Target, a bacterial BrnT family toxin: MLDFEWDEQKAALNLAKHGVSLTDASAVFKDPFAFDTEDRSMDYGEIRRRIIGLGNGRFLTVIYTERGETIRLISARKATPAERREYEDARW

Starting design, a 74-residue minibinder: SDEEEMAHIEAVFAAAVEELAEEYRRAGGPEEDARDLVRQFKEIVRTTSDLAAVSYRSRKLLREAKAKLAEVLQ

Co-folded model of the target and the binder:
């Protein structure tokens, strides 16, 4: 089983803001065609990744970091049209 | 079914792994590294039954292997 963790207060804020639970967002990790890139938009002091994928019938964009063998979910929302195009264009 | 989904995911990654191993060989990379990629993928499949874990670990393996290929091509 792939292990997920998150800050519960941030998860509640994410659900209120975006309508996406981090539990449901973890489903994107099943998608073999997920588009997963390093997020270098800011210096976070740690490496953050952005995964765009299909989770429970919805295209989602999830920000996460790797903590040893555990995946820490930071935020999740519906993929934008541009992000969906990135996913489709990267398909191999 | 879950069995069908796992088989599909495994087939997708097996094809990608073999293609990348062949690209590595064509680029003149060490044959040992191409074999290690295939071996590591087979180990993921052998030891992992969770769909998310197979997908994530296989995507991570491919990402790391592509980085090695990029070094060979420099």
């Amino acid at each position: 089983m792939l292990d997920f963790e998150w800050d519960e207060q941030k998860a509640a804020l994410n659900l209120a803001k975006h309508g996406v639970s981090l539990t449901d967002a973890s489903a994107v990790f099943k998608d073999p065609f997920a588009f997963d890139t390093e997020d270098r938009s800011m210096d976070y002091g740690e490496i953050r990744r952005r995964i765009i994928g299909l989770g429970n019938g919805r295209f989602l964009t999830v920000i996460y970091t790797e903590r040893g063998e555990t995946i820490r979910l930071i935020s999740a929302r519906k993929a934008t049209p541009a992000e969906r195009r990135e996913y489709e264009d990267a398909r191999w | 079914s879950d069995e069908e989904e796992m088989a599909h995911i495994e087939a997708v990654f097996a094809a990608a792994v073999e293609e990348l191993a062949e690209e590595y060989r064509r680029a003149g990379g060490p044959e040992e590294d191409a074999r290690d990629l295939v071996r590591q993928f087979k180990e993921i499949v052998r030891t992992t039954s969770d769909l998310a874990a197979v997908s994530y670990r296989s995507r991570k393996l491919l990402r790391e292997a592509k980085a090695k290929l990029a070094e060979v091509l420099q």

The site centred on target F29 and K30, the loop after them (D31 to A34) and nearby strands. Binder helix 1 lay against target P32, F33 and W92. Binder helix 3 covered target K30 and the hydrophobic L2, F29, Y64 and I71, and formed salt bridges with target D36 and E66. All structures and binding outcomes here were computed, and none came from measurement.

## Mutant 1: position 13

F13→Y scored far below the starting design. In helix 1, the phenylalanine had rested on target P32, whereas tyrosine hydrogen-bonded to that residue's backbone. Binder D50 and S55 lost hydrogen bonds to the target backbone, suggesting that accommodating the hydroxyl shifted the binder.

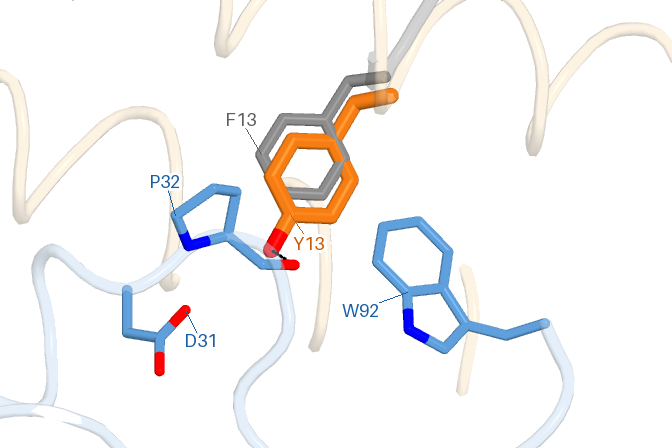
F13→Y near target D31, P32 and W92, with the old side chain gray, the new one orange and target residues blue. Throughout, dashed lines are the polar contacts of just the one model drawn; some don't hold up in repeat predictions, and the text doesn't count them.

## Mutant 2: positions 52 and 60

A52→E + K60→E was predicted to destabilize the complex severely, and the binder could not be placed reliably. Binder A52 had sat against target L2, F29 and K30, while binder K60 had paired with target E66. Either a partly buried carboxylate or repulsion between acids could be responsible.

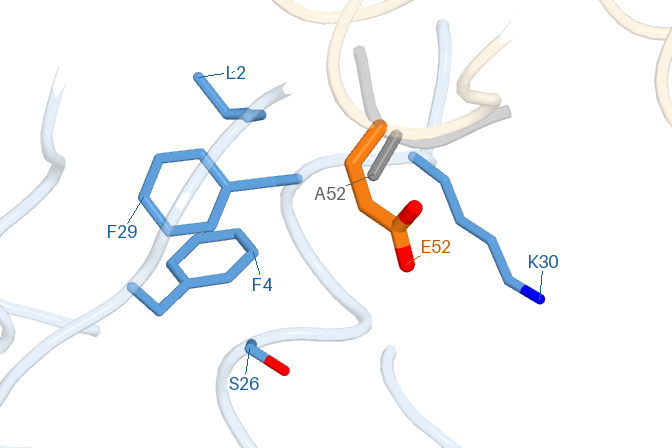
A52→E beside target L2, F4, S26, F29 and K30.

## Mutant 3: position 51

With L51→F, predicted binding was greatly reduced. Both side chains leaned on target K30, but neighbouring binder D50 lost its hydrogen bond to the backbone of target L2. That small difference hardly explains so large a drop.

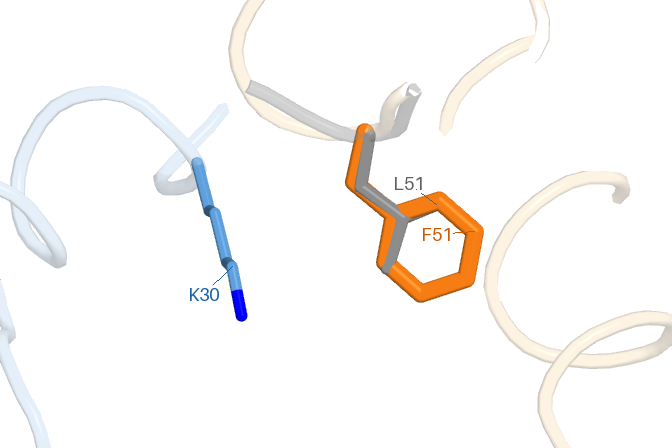
L51→F next to target K30.

## Mutant 4: positions 53 and 56

A53→S + Y56→L scored far below the starting design and gave no dependable binding arrangement. Binder A53 had only grazed target L2, but binder Y56 had nestled among target L2, F29, Y64 and I71 and hydrogen-bonded to target E66. Losing the ring seems the likelier cause, though neither edit was tried alone.

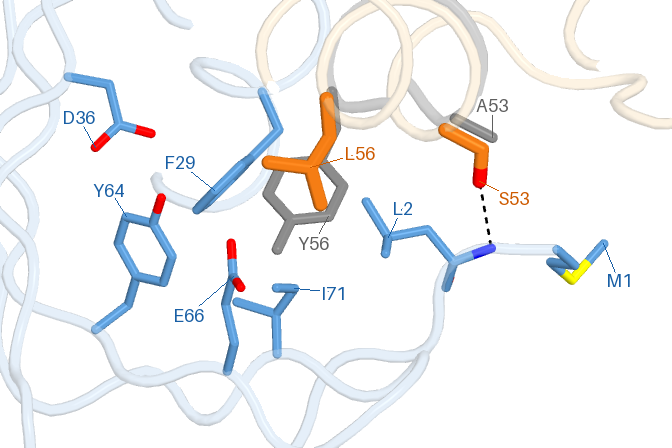
A53→S + Y56→L amid target L2, F29, Y64, E66 and I71.

## Mutant 5: position 16

A16→R was predicted to stabilize the complex and became the best design so far. Arginine kept alanine's contact with target W92 and added a hydrogen bond to the backbone of target P32, plausibly because it combines a long aliphatic stem with a polar tip. Binder E5 also gained a salt bridge with target K30, and binder V12 and L62 met target P32 and W92, respectively.

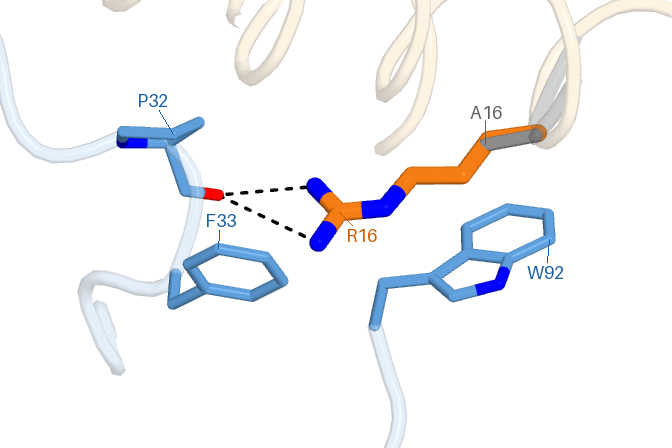
A16→R with target P32, F33 and W92.

## Mutant 6: position 66

K66→I was predicted to weaken binding sharply relative to mutant 5. This helix 3 lysine had lain along target W92 and hydrogen-bonded to its backbone. Isoleucine, shorter and without a side-chain donor, kept no consistent contact.

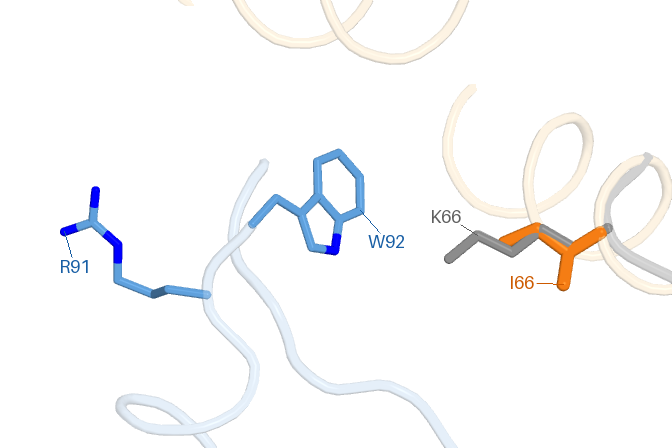
K66→I near target R91 and W92.

## Mutant 7: position 20

L20→A scored below the best design so far. Alanine still touched target W92 from helix 1, but probably covered less of the indole than leucine had. Binder R59 also lost its hydrogen bond to the backbone of target F29.

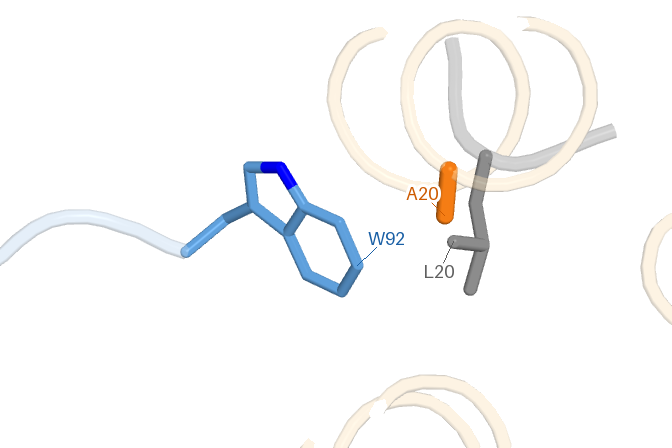
L20→A beside target W92.

## Mutant 8: positions 8 and 60

With H8→F + K60→R, predicted binding was improved, and both edits were carried forward. Phenylalanine settled against target F33, which histidine had only brushed, while binder position 60 switched its salt bridge from target E66 to E69. Either the added hydrophobic contact or the new pairing may have helped. Binder V12 meanwhile left target P32, and binder R59 lost its hydrogen bond to target F29.

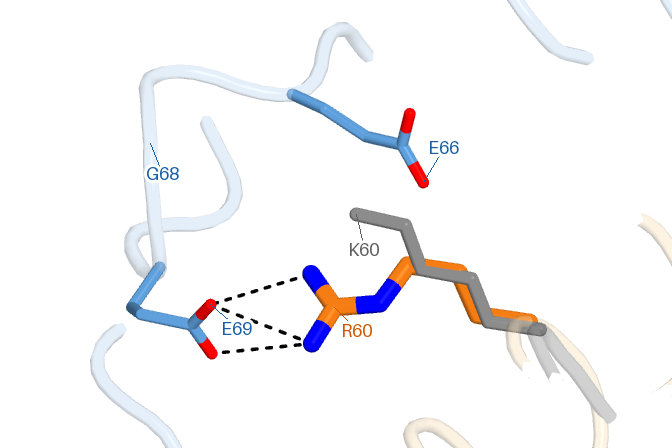
K60→R with target E66, G68 and E69.

## Mutant 9: positions 13, 16 and 50

F13→I + R16→W + D50→I scored far below mutant 8, and the binder's placement became uncertain. Binder F13 and R16 had engaged target P32, and binder D50 had touched target M1. Exchanging the hydrogen-bonding arginine for bulky tryptophan may have hurt, but the effects could not be separated.

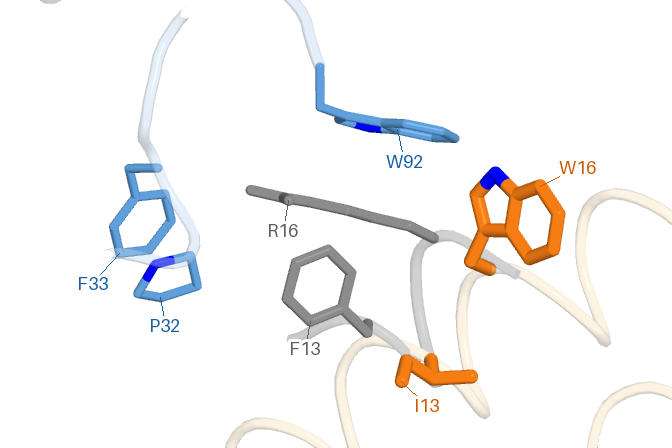
F13→I + R16→W laid onto the earlier design's pose, near target P32, F33 and W92.

## Mutant 10: positions 19 and 63

E19→V + R63→K was predicted to weaken binding. Valine gave up glutamate's contact with target W92. Lysine stayed near the positive target R49 but lacked arginine's packing there and its salt bridge to target E66, perhaps leaving the repulsion less well offset. Binder R60 moved from target E69 to E66, and binder R59 traded its bridge to target D36 for contacts with target F29 and A34.

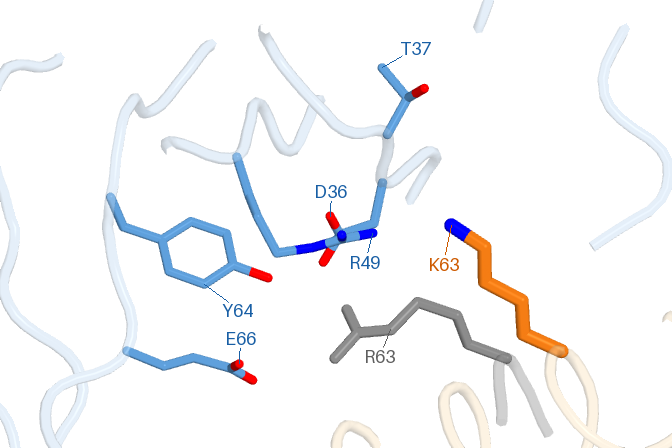
R63→K among target D36, R49, Y64 and E66.

## Mutant 11: positions 12 and 50

V12→G + D50→S was predicted to destabilize the complex greatly. Glycine lost valine's contact with target F33, and serine scarcely reached target M1, where aspartate had rested. Binder E5, F13 and R16 also lost interactions with target K30 or P32, which would fit glycine loosening helix 1, although serine may have contributed.

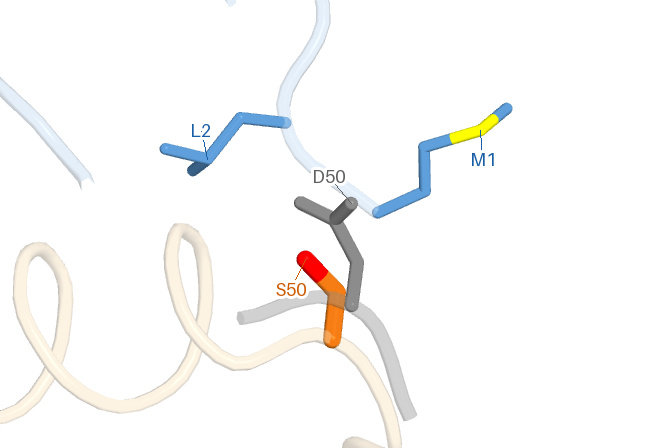
D50→S beside target M1 and L2.

## Mutant 12: positions 48, 52 and 55

T48→N + A52→K + S55→A was predicted to strengthen binding and became the best design so far. Lysine kept contact with target F29 and K30 and extended to target F4 and S26, hydrogen-bonding to the latter. Binder A55 stayed against target K30 without serine's hydrogen bonds to the backbone, and binder N48 newly skimmed target M1. Binder F8 and V12 both gained contact with target P32. Lysine's reach is a plausible explanation, but it was not isolated.

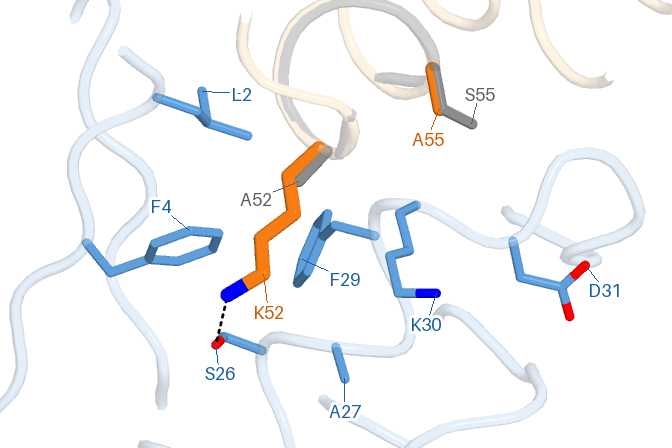
A52→K + S55→A with target F4, S26, F29 and K30.

## Mutant 13: positions 5, 37 and 52

E5→M + L37→A + K52→A scored far below mutant 12. Methionine lost the salt bridge to target K30, and binder A52 no longer reached target F4 or S26. Helix 1 contacts also rearranged, with binder R16 losing its hydrogen bond to target P32. Binder L37, in helix 2, had made no lasting target contact, so any effect there probably came through the fold.

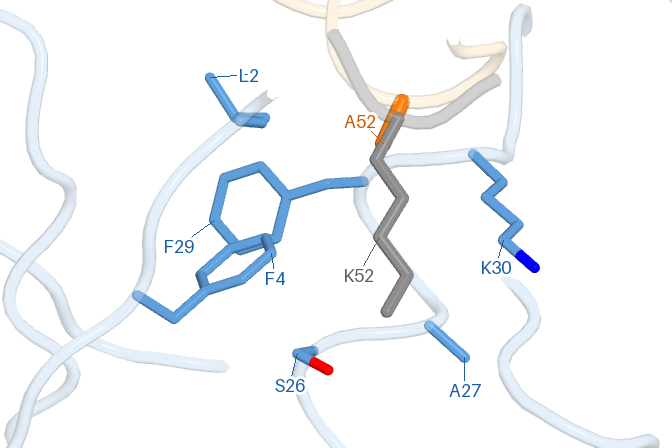
K52→A near target L2, F4, S26, F29 and K30.

## Mutant 14: position 5

E5→D left predicted binding essentially unchanged and was not kept. The shorter acid lost the salt bridge with target K30, suggesting that this pair mattered little and that its loss alone did not explain mutant 13.

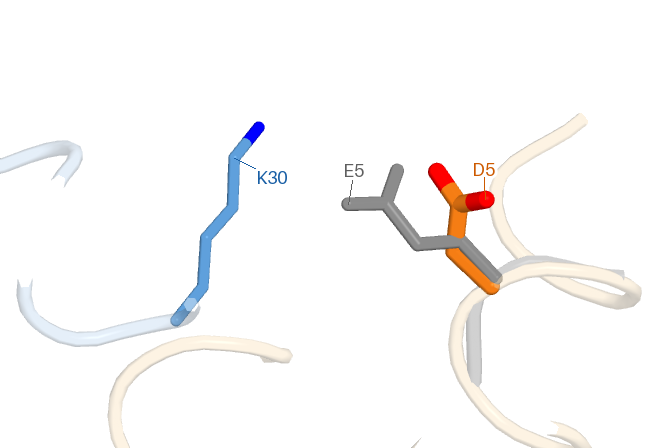
E5→D and target K30.

## Mutant 15: position 56

Y56→H scored about level with the best design so far, so tyrosine stayed. Histidine retained the contacts with target L2, F29, Y64 and I71 but lost those with target E66, which paired with binder R60 instead. A flat ring may matter more here than the hydroxyl.

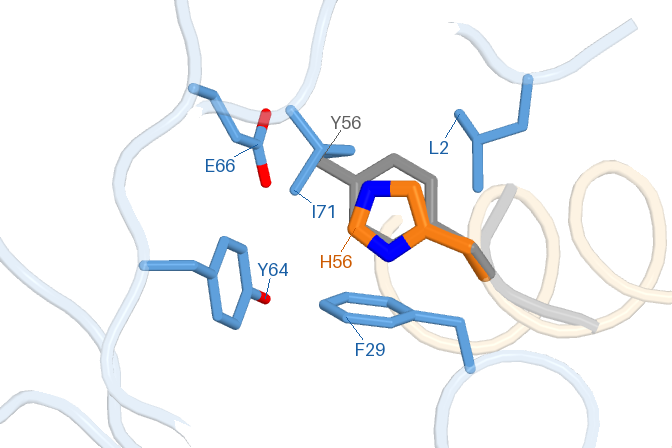
Y56→H among target L2, F29, Y64, E66 and I71.

## Mutant 16: positions 16, 19 and 66

With R16→S + E19→R + K66→H, predicted binding was reduced. All three original side chains had lain against target W92, and no replacement held a persistent target contact. Their hydrogen bonds to the backbones of target P32 and W92 vanished, and binder L62 also left W92, suggesting that this edge of the interface had loosened.

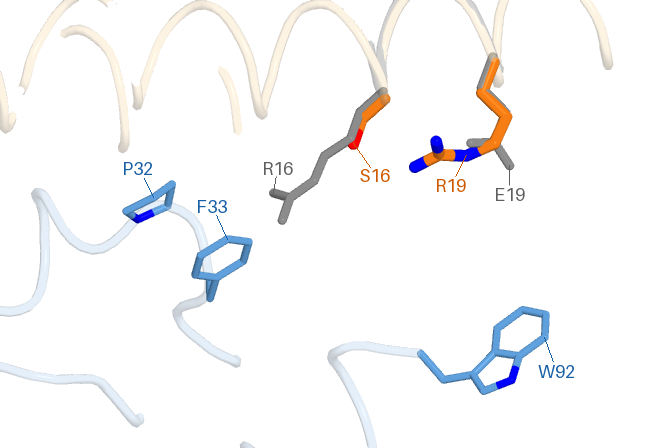
R16→S + E19→R near target P32, F33 and W92.

## The final design and what the target favored

Mutant 12 was the best overall. It carried H8→F + A16→R + T48→N + A52→K + S55→A + K60→R and scored far above the start, with a confidently predicted interface.

Final sequence: SDEEEMAFIEAVFAARVEELAEEYRRAGGPEEDARDLVRQFKEIVRTNSDLKAVAYRSRRLLREAKAKLAEVLQ

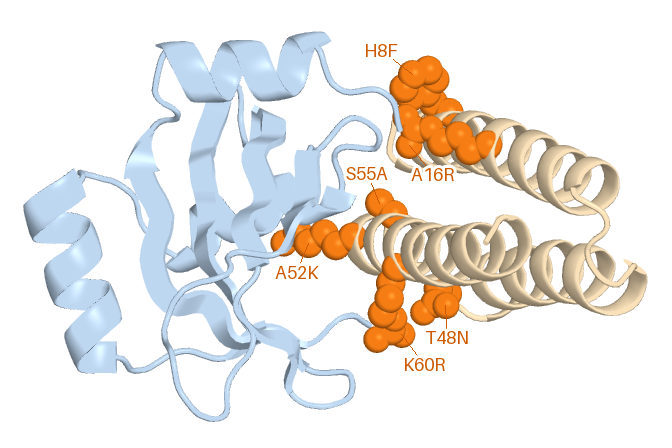
The final complex, with the target pale blue, the binder pale orange and side chains that differ from the start as orange spheres.

The predictions favored hydrophobic side chains at binder positions 8, 9, 12 and 13, covering target P32 and F33. Around target W92 they favored long side chains, notably binder R16 and K66, which combined packing with hydrogen bonds to the target backbone. Leucine was preferred to alanine at binder position 20.

On binder helix 3, they favored a ring at 56, tyrosine or histidine, against the target's hydrophobic patch. The best design also had lysine at 52 reaching target F4 and S26, and arginines at 57, 59, 60 and 63 facing the acidic target D36, E66 and E69. Support for these came only from contacts and combined edits.

The single changes the predictions argued against were tyrosine at binder position 13, alanine at 20, phenylalanine at 51 and isoleucine at 66. Acids at 52 and 60, glycine at 12 and leucine at 56 also looked worth avoiding, although each scored poorly only alongside another edit.